Side-chain replacements in an antibody Fv against a UPF0033 domain-containing protein

The binder covers a patch of a UPF0033 domain-containing protein where loops meet helices and strands. This surface offers a hydrophobic helix face, a nearby lysine, and loops bearing histidines among acidic neighbours.

Target sequence: MTEKLDITGKVCPFCVLSVDQKLKTMQTGDTLTVLCDHGSAATGSIPEYAEMKGWKSSVKLIEHGLWEIIITKS

Starting antibody Fv: VH: EVQLVQSGAEVKKPGSSVKVSCKASGGTFRDLAISWVRQAPGQGLEWMGGIDAEFGMANYAQKFQGRVTITADESTSTAYMELSSLRSEDTAVYYCARLVIVGDPIGIWGQGTLVTVSS VL: NFMLTQPHSVSESPGKTVTISCTRSSGSIGLSVFYWYQQRPGSAPTTVIYRGTRRPSGVPDRFSGSIDSSSNSASLTISGLKTEDEADYYCQSYDNSTSERVFGGGTKLTVL

Here is the predicted structure of the unmutated complex.
């Protein structure tokens, strides 16, 4: 299953907290697509969170100041 | 449509405190990240701090750390900013603002609250 | 731990184009996300650009924002200037090291 989370407007630490809170409601094998406009979270904190969990993630710059992070809960 | 409505103007003496309210309507309060920004007469905008209503956690500009307290009450959809140990240089218009809305689009500003600190 | 420097004032004639710069004083502009606010006398600010380049609904398309890494700056460009554009303009970004929002000093735009 694929779910979406829009965290635009949030800053540290709330970007990762929102991602964590959402992923806790999801099942193993599900994919979360995160929309984020906070560069340090999108390129750092969120991917690091996924790595700590042993989950796959990818980050794509959609346009200046807007990132898409895809996390697979494994 | 989200609107931010602030409490009325206040006149304060040096050394006292002021607490300004910012009531949100027309949206989901948990989705709000509320900032407080002040503007002294003839001066620019200065960020004081903010609160994430979803998590109830505040952060503050270093300049105001120890003097400012920002809180939120989800049950009334209201954010508060309290500034203590007032000085004459704290005379300013104080704005609450949702600088970015989660999702599409808009930075929304309250109407401002004039706080005058005079002896 | 940086400042955002804007020109104190700019002026230009109706119908012309003006660009207001916002230069980061230290560290790379890098991944910084910029906002631009318009403030008319006696009024609260309003957002004219978010995420560096985007316009909120209701903001005319003659307002545009850009980022220039080589000059370590963001810019607000207003084309087809109208007398109603006369206002103060502020840029704003986020400082990851202090977790603070930083405003530029503001620019007074005069439309002659």
């Amino acid at each position: 299953m694929t779910e979406k989370l829009d965290i635009t407007g949030k800053v540290c630490p709330f970007c990762v907290l929102s991602v964590d809170q959402k992923l806790k409601t999801m099942q193993t094998g599900d994919t979360l697509t995160v929309l984020c406009d906070h560069g340090s979270a999108a390129t750092g904190s969120i991917p690091e969170y996924a790595e700590m969990k042993g989950w796959k993630s990818s980050v794509k710059l959609i346009e200046h100041g807007l990132w898409e992070i895809i996390i697979t809960k494994s | 449509e989200v609107q931010l409505v602030q409490s009325g103007a206040e006149v304060k003496k040096p050394g006292s405190s002021v607490k300004v309210s910012c009531k949100a309507s027309g949206g989901t309060f948990r989705d709000l990240a509320i900032s407080w920004v002040r503007q002294a007469p003839g001066q620019g905008l200065e960020w004081m701090g903010g609160i994430d209503a979803e998590f109830g956690m505040a952060n503050y500009a270093q300049k105001f750390q120890g003097r400012v307290t920002i809180t939120a009450d989800e049950s009334t959809s209201t954010a508060y900013m309290e500034l203590s140990s007032l000085r004459s240089e704290d005379t300013a218009v104080y704005y609450c603002a949702r600088l970015v809305i989660v999702g599409d689009p808009i930075g929304i500003w309250g109407q401002g609250t004039l706080v005058t600190v005079s002896s | 731990n940086f400042m955002l420097t804007q020109p104190h004032s700019v002026s230009e004639s109706p119908g012309k184009t003006v660009t207001i710069s916002c230069t980061r004083s230290s560290g790379s502009i890098g991944l910084s996300v910029f906002y631009w606010y318009q403030q008319r006398p006696g009024s609260a600010p309003t957002t004219v650009i978010y995420r560096g380049t985007r316009r909120p609904s209701g903001v005319p398309d003659r307002f545009s924002g850009s980022i220039d890494s080589s000059s370590n700056s963001a810019s607000l460009t207003i084309s087809g200037l109208k007398t109603e554009d006369e206002a103060d303009y502020y840029c704003q970004s986020y400082d990851n090291s202090t977790s603070e929002r930083v405003f530029g000093g503001g620019t007074k735009l005069t439309v002659l």

Binder residues carry H: for the heavy chain or L: for the light, target residues have no prefix, and numbering is sequential along each chain. At the start, the heavy chain covers K10 and the helix at F14, while the light chain covers H38 and the stretch from E63 to W67. Every structure and binding effect here comes from computation, not measurement. Each mutant is made from, and compared with, the best design so far, called the working design.

1. Consider H:V102K/L:S99D. H:V102 in CDR-H3 only grazes T8, and L:S99 in CDR-L3 has no lasting contact. If these replacements were made, would binding suffer? Prediction: No, modelled binding improves, and both enter the working design. The lysine lies against D6 and hydrogen-bonds to its backbone, while the aspartate just brushes C12. Lysine's longer reach is a plausible cause, though the effects of the pair cannot be separated.

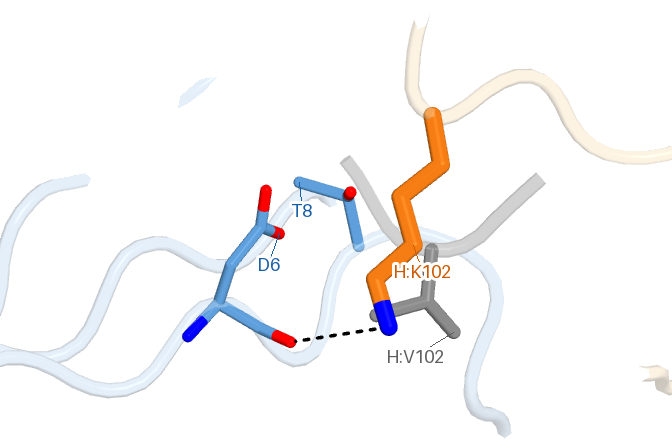
H:V102K beside target D6 and T8, with the old side chain gray, the new one orange and target residues blue. In every panel, a dashed line is a polar contact in that particular model; the description keeps to bonds found in a majority of the models.

2. L:G52 in CDR-L2 makes no regular contact with the target. How would you characterise the impact of L:G52S on the bound state? Prediction: The computed bound state is stabilised, so the serine stays. It hydrogen-bonds to H64, suggesting that a small hydroxyl side chain reaches a partner that glycine cannot.

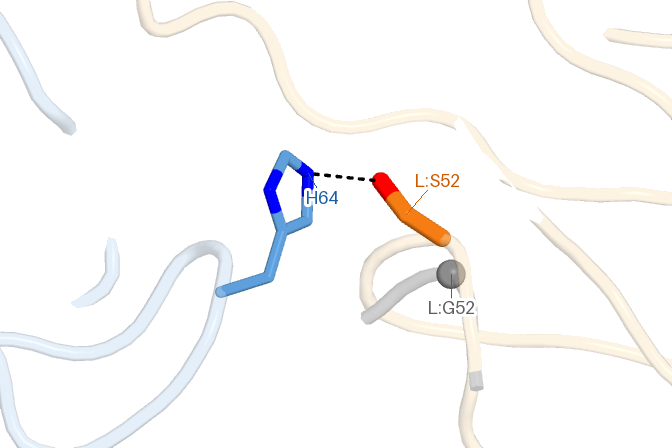
L:G52S with target H64.

3. L:L31 in CDR-L1 rests on W67, and L:R54 in CDR-L2 forms a salt bridge with E63. Is L:L31V/L:R54Y predicted to improve on the working design? Prediction: No, it is a large step backward. Valine meets G39 and W67, tyrosine lies against E63 and hydrogen-bonds to it, and L:R51 gains contact with D37. Trading a charge pair for a neutral hydrogen bond may be costly, but the shorter, branched valine could share the blame.

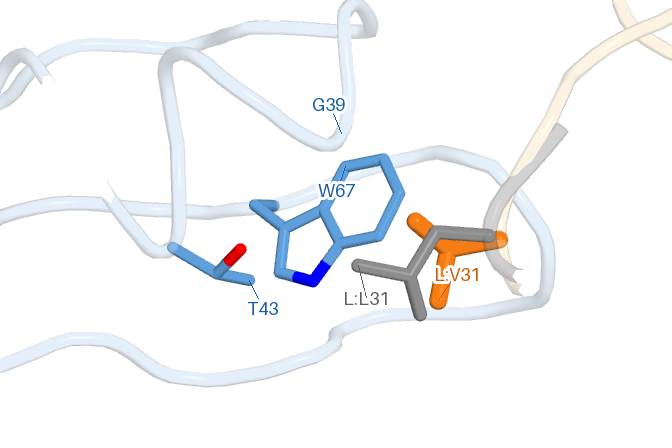
L:L31V with target G39, T43 and W67.

4. L:V33 in CDR-L1 sits against G65, and L:N96 in CDR-L3 hydrogen-bonds to S40. What is the binding outcome of L:V33Y/L:N96Y? Prediction: A large reduction is expected, and neither is kept. The mutant cannot be placed reliably on the target, so its contacts are unknown. Either bulky ring might crowd a site that holds a smaller residue.

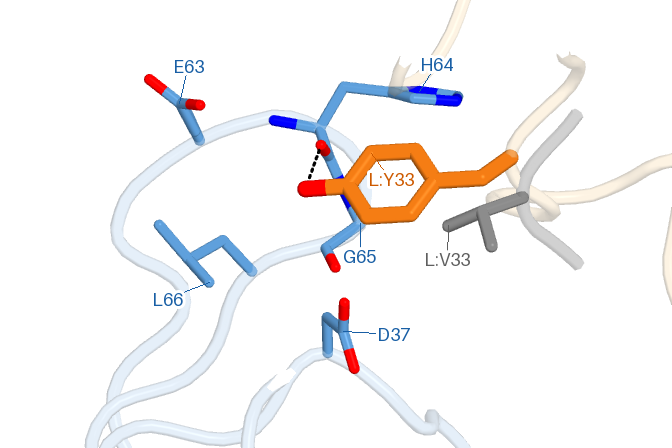
L:V33Y with target D37 and E63 through L66.

5. H:D52 in CDR-H2 forms a salt bridge with K10 and leans on F14, while L:L31 rests on W67. Would one anticipate H:D52G/L:L31N binding less well than the working design? Prediction: Yes, far weaker binding is anticipated. No trustworthy arrangement of the complex emerges. Glycine removes a charged partner for K10 and asparagine makes a hydrophobic contact polar, so either could be responsible.

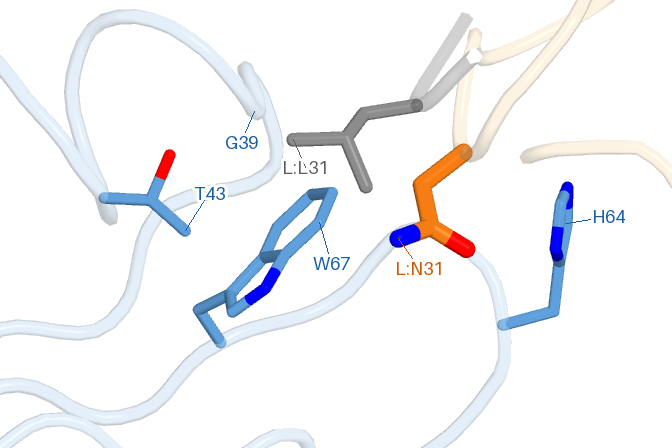
L:L31N with target G39, T43, H64 and W67.

6. H:F55 in CDR-H2 lies across F14, L17, S18 and Q21. Could H:F55R weaken the interaction? Prediction: Yes, it is expected to weaken it greatly. The model finds no dependable binding position. Since this replacement stands alone, the likely lesson is that the helix face suits a flat hydrophobic ring much better than a flexible, charged chain.

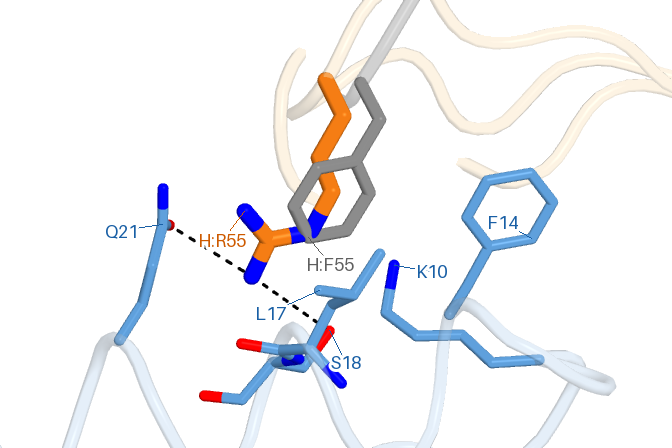
H:F55R with target K10, F14, L17, S18 and Q21.

7. L:R51 in CDR-L2 forms a salt bridge with E63 and lies against G65 and L66. If L:R51L were made, would binding suffer? Prediction: Yes, modelled binding suffers, and arginine stays. Leucine contacts D37 instead, and L:L31 picks up L61 and H64, but the hydrogen bonds from L:S52 to H64 and L:N96 to S40 disappear. Arginine probably supplies both a complementary charge and a shape that seats the neighbouring loops.

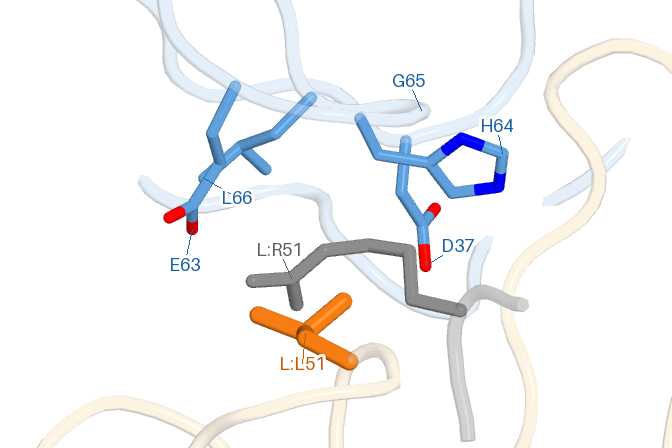
L:R51L with target D37 and E63 through L66.

8. Now take H:K102Q/L:R51I. In the working design H:K102 rests on T8, and L:R51 engages E63, G65 and L66. How would you describe the effect on the bound state? Prediction: The computed bound state is strongly destabilised. Both new side chains merely skim the target. The backbones of H:I101 and H:G103 gain hydrogen bonds to T8 and D6, yet L:S52 and L:N96 again lose theirs to H64 and S40. That repetition points toward the missing arginine, though glutamine may add to the cost.

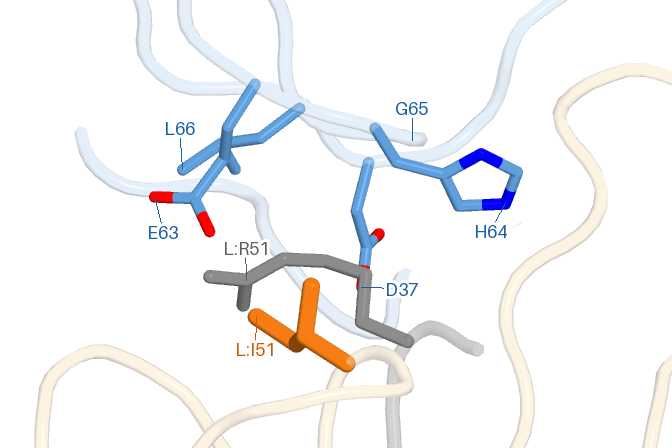
L:R51I with target D37 and E63 through L66.

9. Return to L:V33, which sits against G65. What is the binding outcome of L:V33G? Prediction: No meaningful shift is expected, and the working design keeps valine. Glycine only brushes H64 and G65. The backbone of L:I29 now hydrogen-bonds to H64, and that of L:L31 to the backbone of G39, while L:L31 leaves W67. The gains and losses seem to cancel.

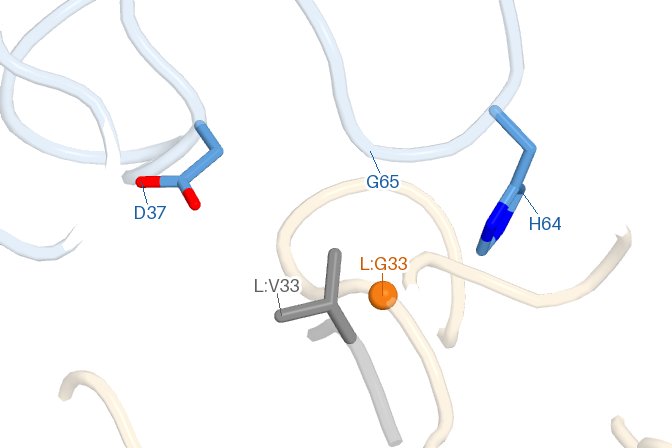
L:V33G with target D37, H64 and G65.

10. L:R51 engages E63, G65 and L66, whereas L:D99 only grazes C12. Is L:R51W/L:D99V predicted to be an improvement? Prediction: No, it is a long step backward. Tryptophan lies against T8, D37 and L66, and both it and L:Y35 hydrogen-bond to D37; valine still only grazes C12. The arginine's salt bridge and the bond from L:S52 to H64 are gone. New contacts apparently do not repay those losses, although removing the aspartate may also matter.

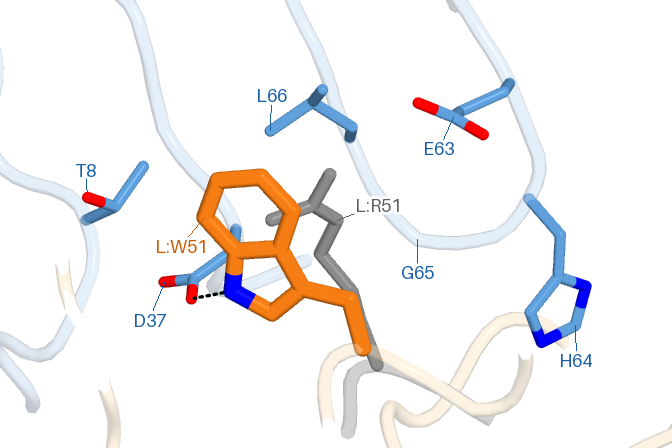
L:R51W with target T8, D37 and E63 through L66.

11. H:A33 in CDR-H1 scarcely reaches G9, and L:V33 sits against G65. Would one anticipate weaker binding from H:A33V/L:V33G? Prediction: No, better binding is anticipated, and both are carried forward. The backbone bonds of mutant 9 return, L:L31 again leaves W67, and L:F34 settles against H64. Because the glycine alone is neutral, H:A33V appears to tip the balance, at least in its company. The new valine only brushes G9 and K10, so its contacts do not readily explain the gain.

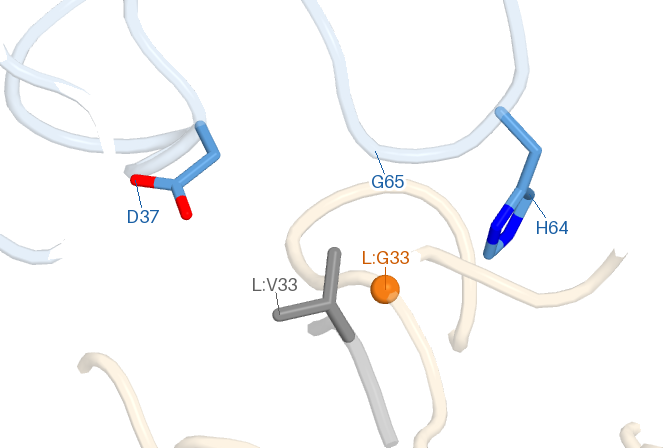
L:V33G with target D37, H64 and G65.

12. L:Y94 in CDR-L3 lies against V11 and H38 and hydrogen-bonds to the latter. Could L:Y94L weaken the interaction? Prediction: Unlikely; it is expected to strengthen it, and leucine joins the working design. It keeps the packing without the hydrogen bond. Nearby, L:N96 bonds to the backbone of G39, and L:D99 meets V11 and bonds to the backbone of C12. The smaller side chain probably lets the rest of the loop sit closer.

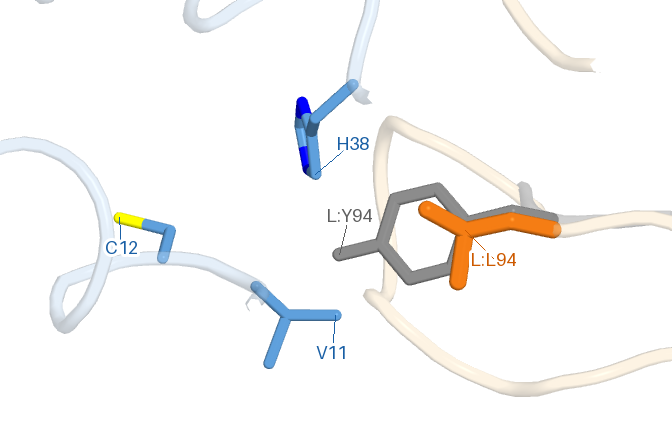
L:Y94L with target V11, C12 and H38.

13. L:L31 now rests on G39, and their backbones share a hydrogen bond. If L:L31F were made, would binding suffer? Prediction: No, modelled binding holds steady, and leucine is retained. Phenylalanine makes the same contacts, so the larger hydrophobic group appears to fit without adding anything.

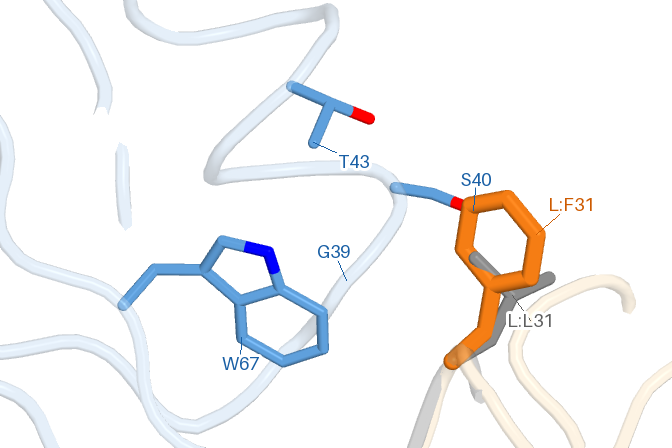
L:L31F with target G39, S40, T43 and W67.

14. L:G33 lightly touches H64 and G65. How would you characterise the impact of L:G33R on the bound state? Prediction: The computed bound state is destabilised. Arginine forms salt bridges with D37 and E63 and lies against G65 and L66, but packing is lost between L:L31 and G39, L:F34 and H64, and L:R51 and E63. It seems to win its contacts by displacing its neighbours, perhaps competing with L:R51 for the same acid.

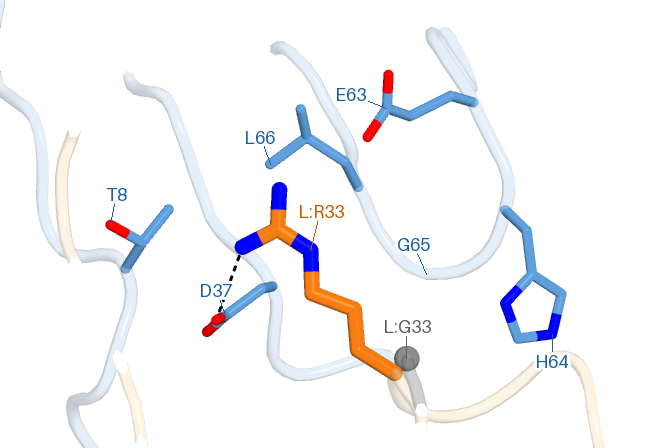
L:G33R with target T8, D37 and E63 through L66.

15. L:L31 holds G39 through packing and a backbone bond, and L:L94 lies against V11 and H38. Is L:L31K/L:L94Y predicted to improve on the working design? Prediction: No, it falls far behind. Lysine keeps the backbone bond but loses the packing. Tyrosine regains its bond to H38, while the contacts that L:N96 and L:D99 acquire in mutant 12 vanish. Reversing that replacement likely explains part of the drop, and a charge at L:31 may deepen it.

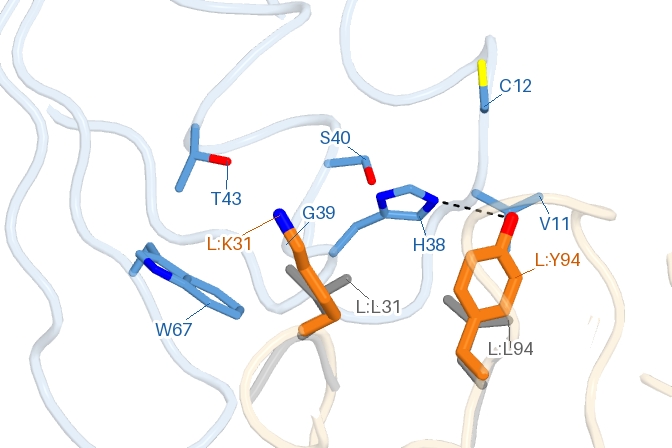
L:L31K/L:L94Y with target V11, C12, H38, G39 and W67.

16. In CDR-L1, L:G33 brushes H64 and G65, and L:Y35 brushes D37. What is the binding outcome of L:G33Y/L:Y35A? Prediction: A reduction is expected, and neither is kept. The new tyrosine lies against D37 and G65, while alanine makes no lasting contact. L:L31 loses its packing against G39, and L:D99 its bond to C12. Bulk at L:33 may again unsettle its neighbours, but the loss of the L:Y35 ring could also contribute.

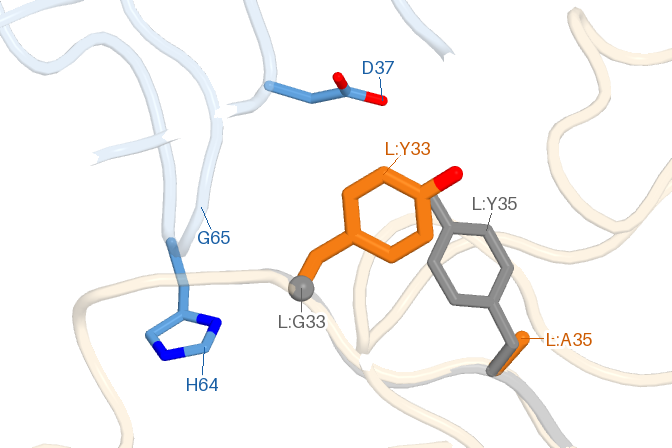
L:G33Y/L:Y35A with target D37, H64 and G65.

The best design overall is mutant 12, which differs from the start by H:A33V/H:V102K/L:V33G/L:G52S/L:Y94L/L:S99D. It is predicted to bind far better than the starting antibody, and its interface is modelled with confidence.

Final sequence: VH: EVQLVQSGAEVKKPGSSVKVSCKASGGTFRDLVISWVRQAPGQGLEWMGGIDAEFGMANYAQKFQGRVTITADESTSTAYMELSSLRSEDTAVYYCARLVIKGDPIGIWGQGTLVTVSS VL: NFMLTQPHSVSESPGKTVTISCTRSSGSIGLSGFYWYQQRPGSAPTTVIYRSTRRPSGVPDRFSGSIDSSSNSASLTISGLKTEDEADYYCQSLDNSTDERVFGGGTKLTVL

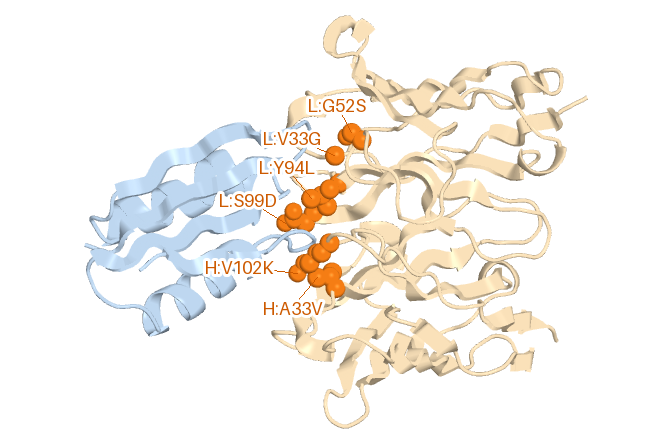
The whole final complex, with the target pale blue, the binder pale orange and side chains that differ from the start as orange spheres.

What, then, does this target want from a binder? On the heavy chain, the predictions favor an aromatic ring at H:55 across F14, L17, S18 and Q21, with H:M57 also against F14. The best design keeps acids at H:52 and H:54 for K10, a lysine at H:102 reaching D6 and T8, and valines at H:33 and H:100 near G9, although these are not tested singly.

On the light chain, the predictions favor arginines at L:51 and L:54 beside E63, and a serine at L:52 bonding to H64. They favor a small residue at L:33, a hydrophobic one such as leucine or phenylalanine at L:31, and leucine over tyrosine at L:94, with polar L:N96 and L:D99 engaging H38, S40 and the nearby target backbone.

They disfavor a positive charge in place of the H:55 ring, hydrophobic substitutes for L:R51, and bulk at L:33. On this surface, a side chain that gains contacts of its own while costing its neighbours theirs tends to lower predicted binding.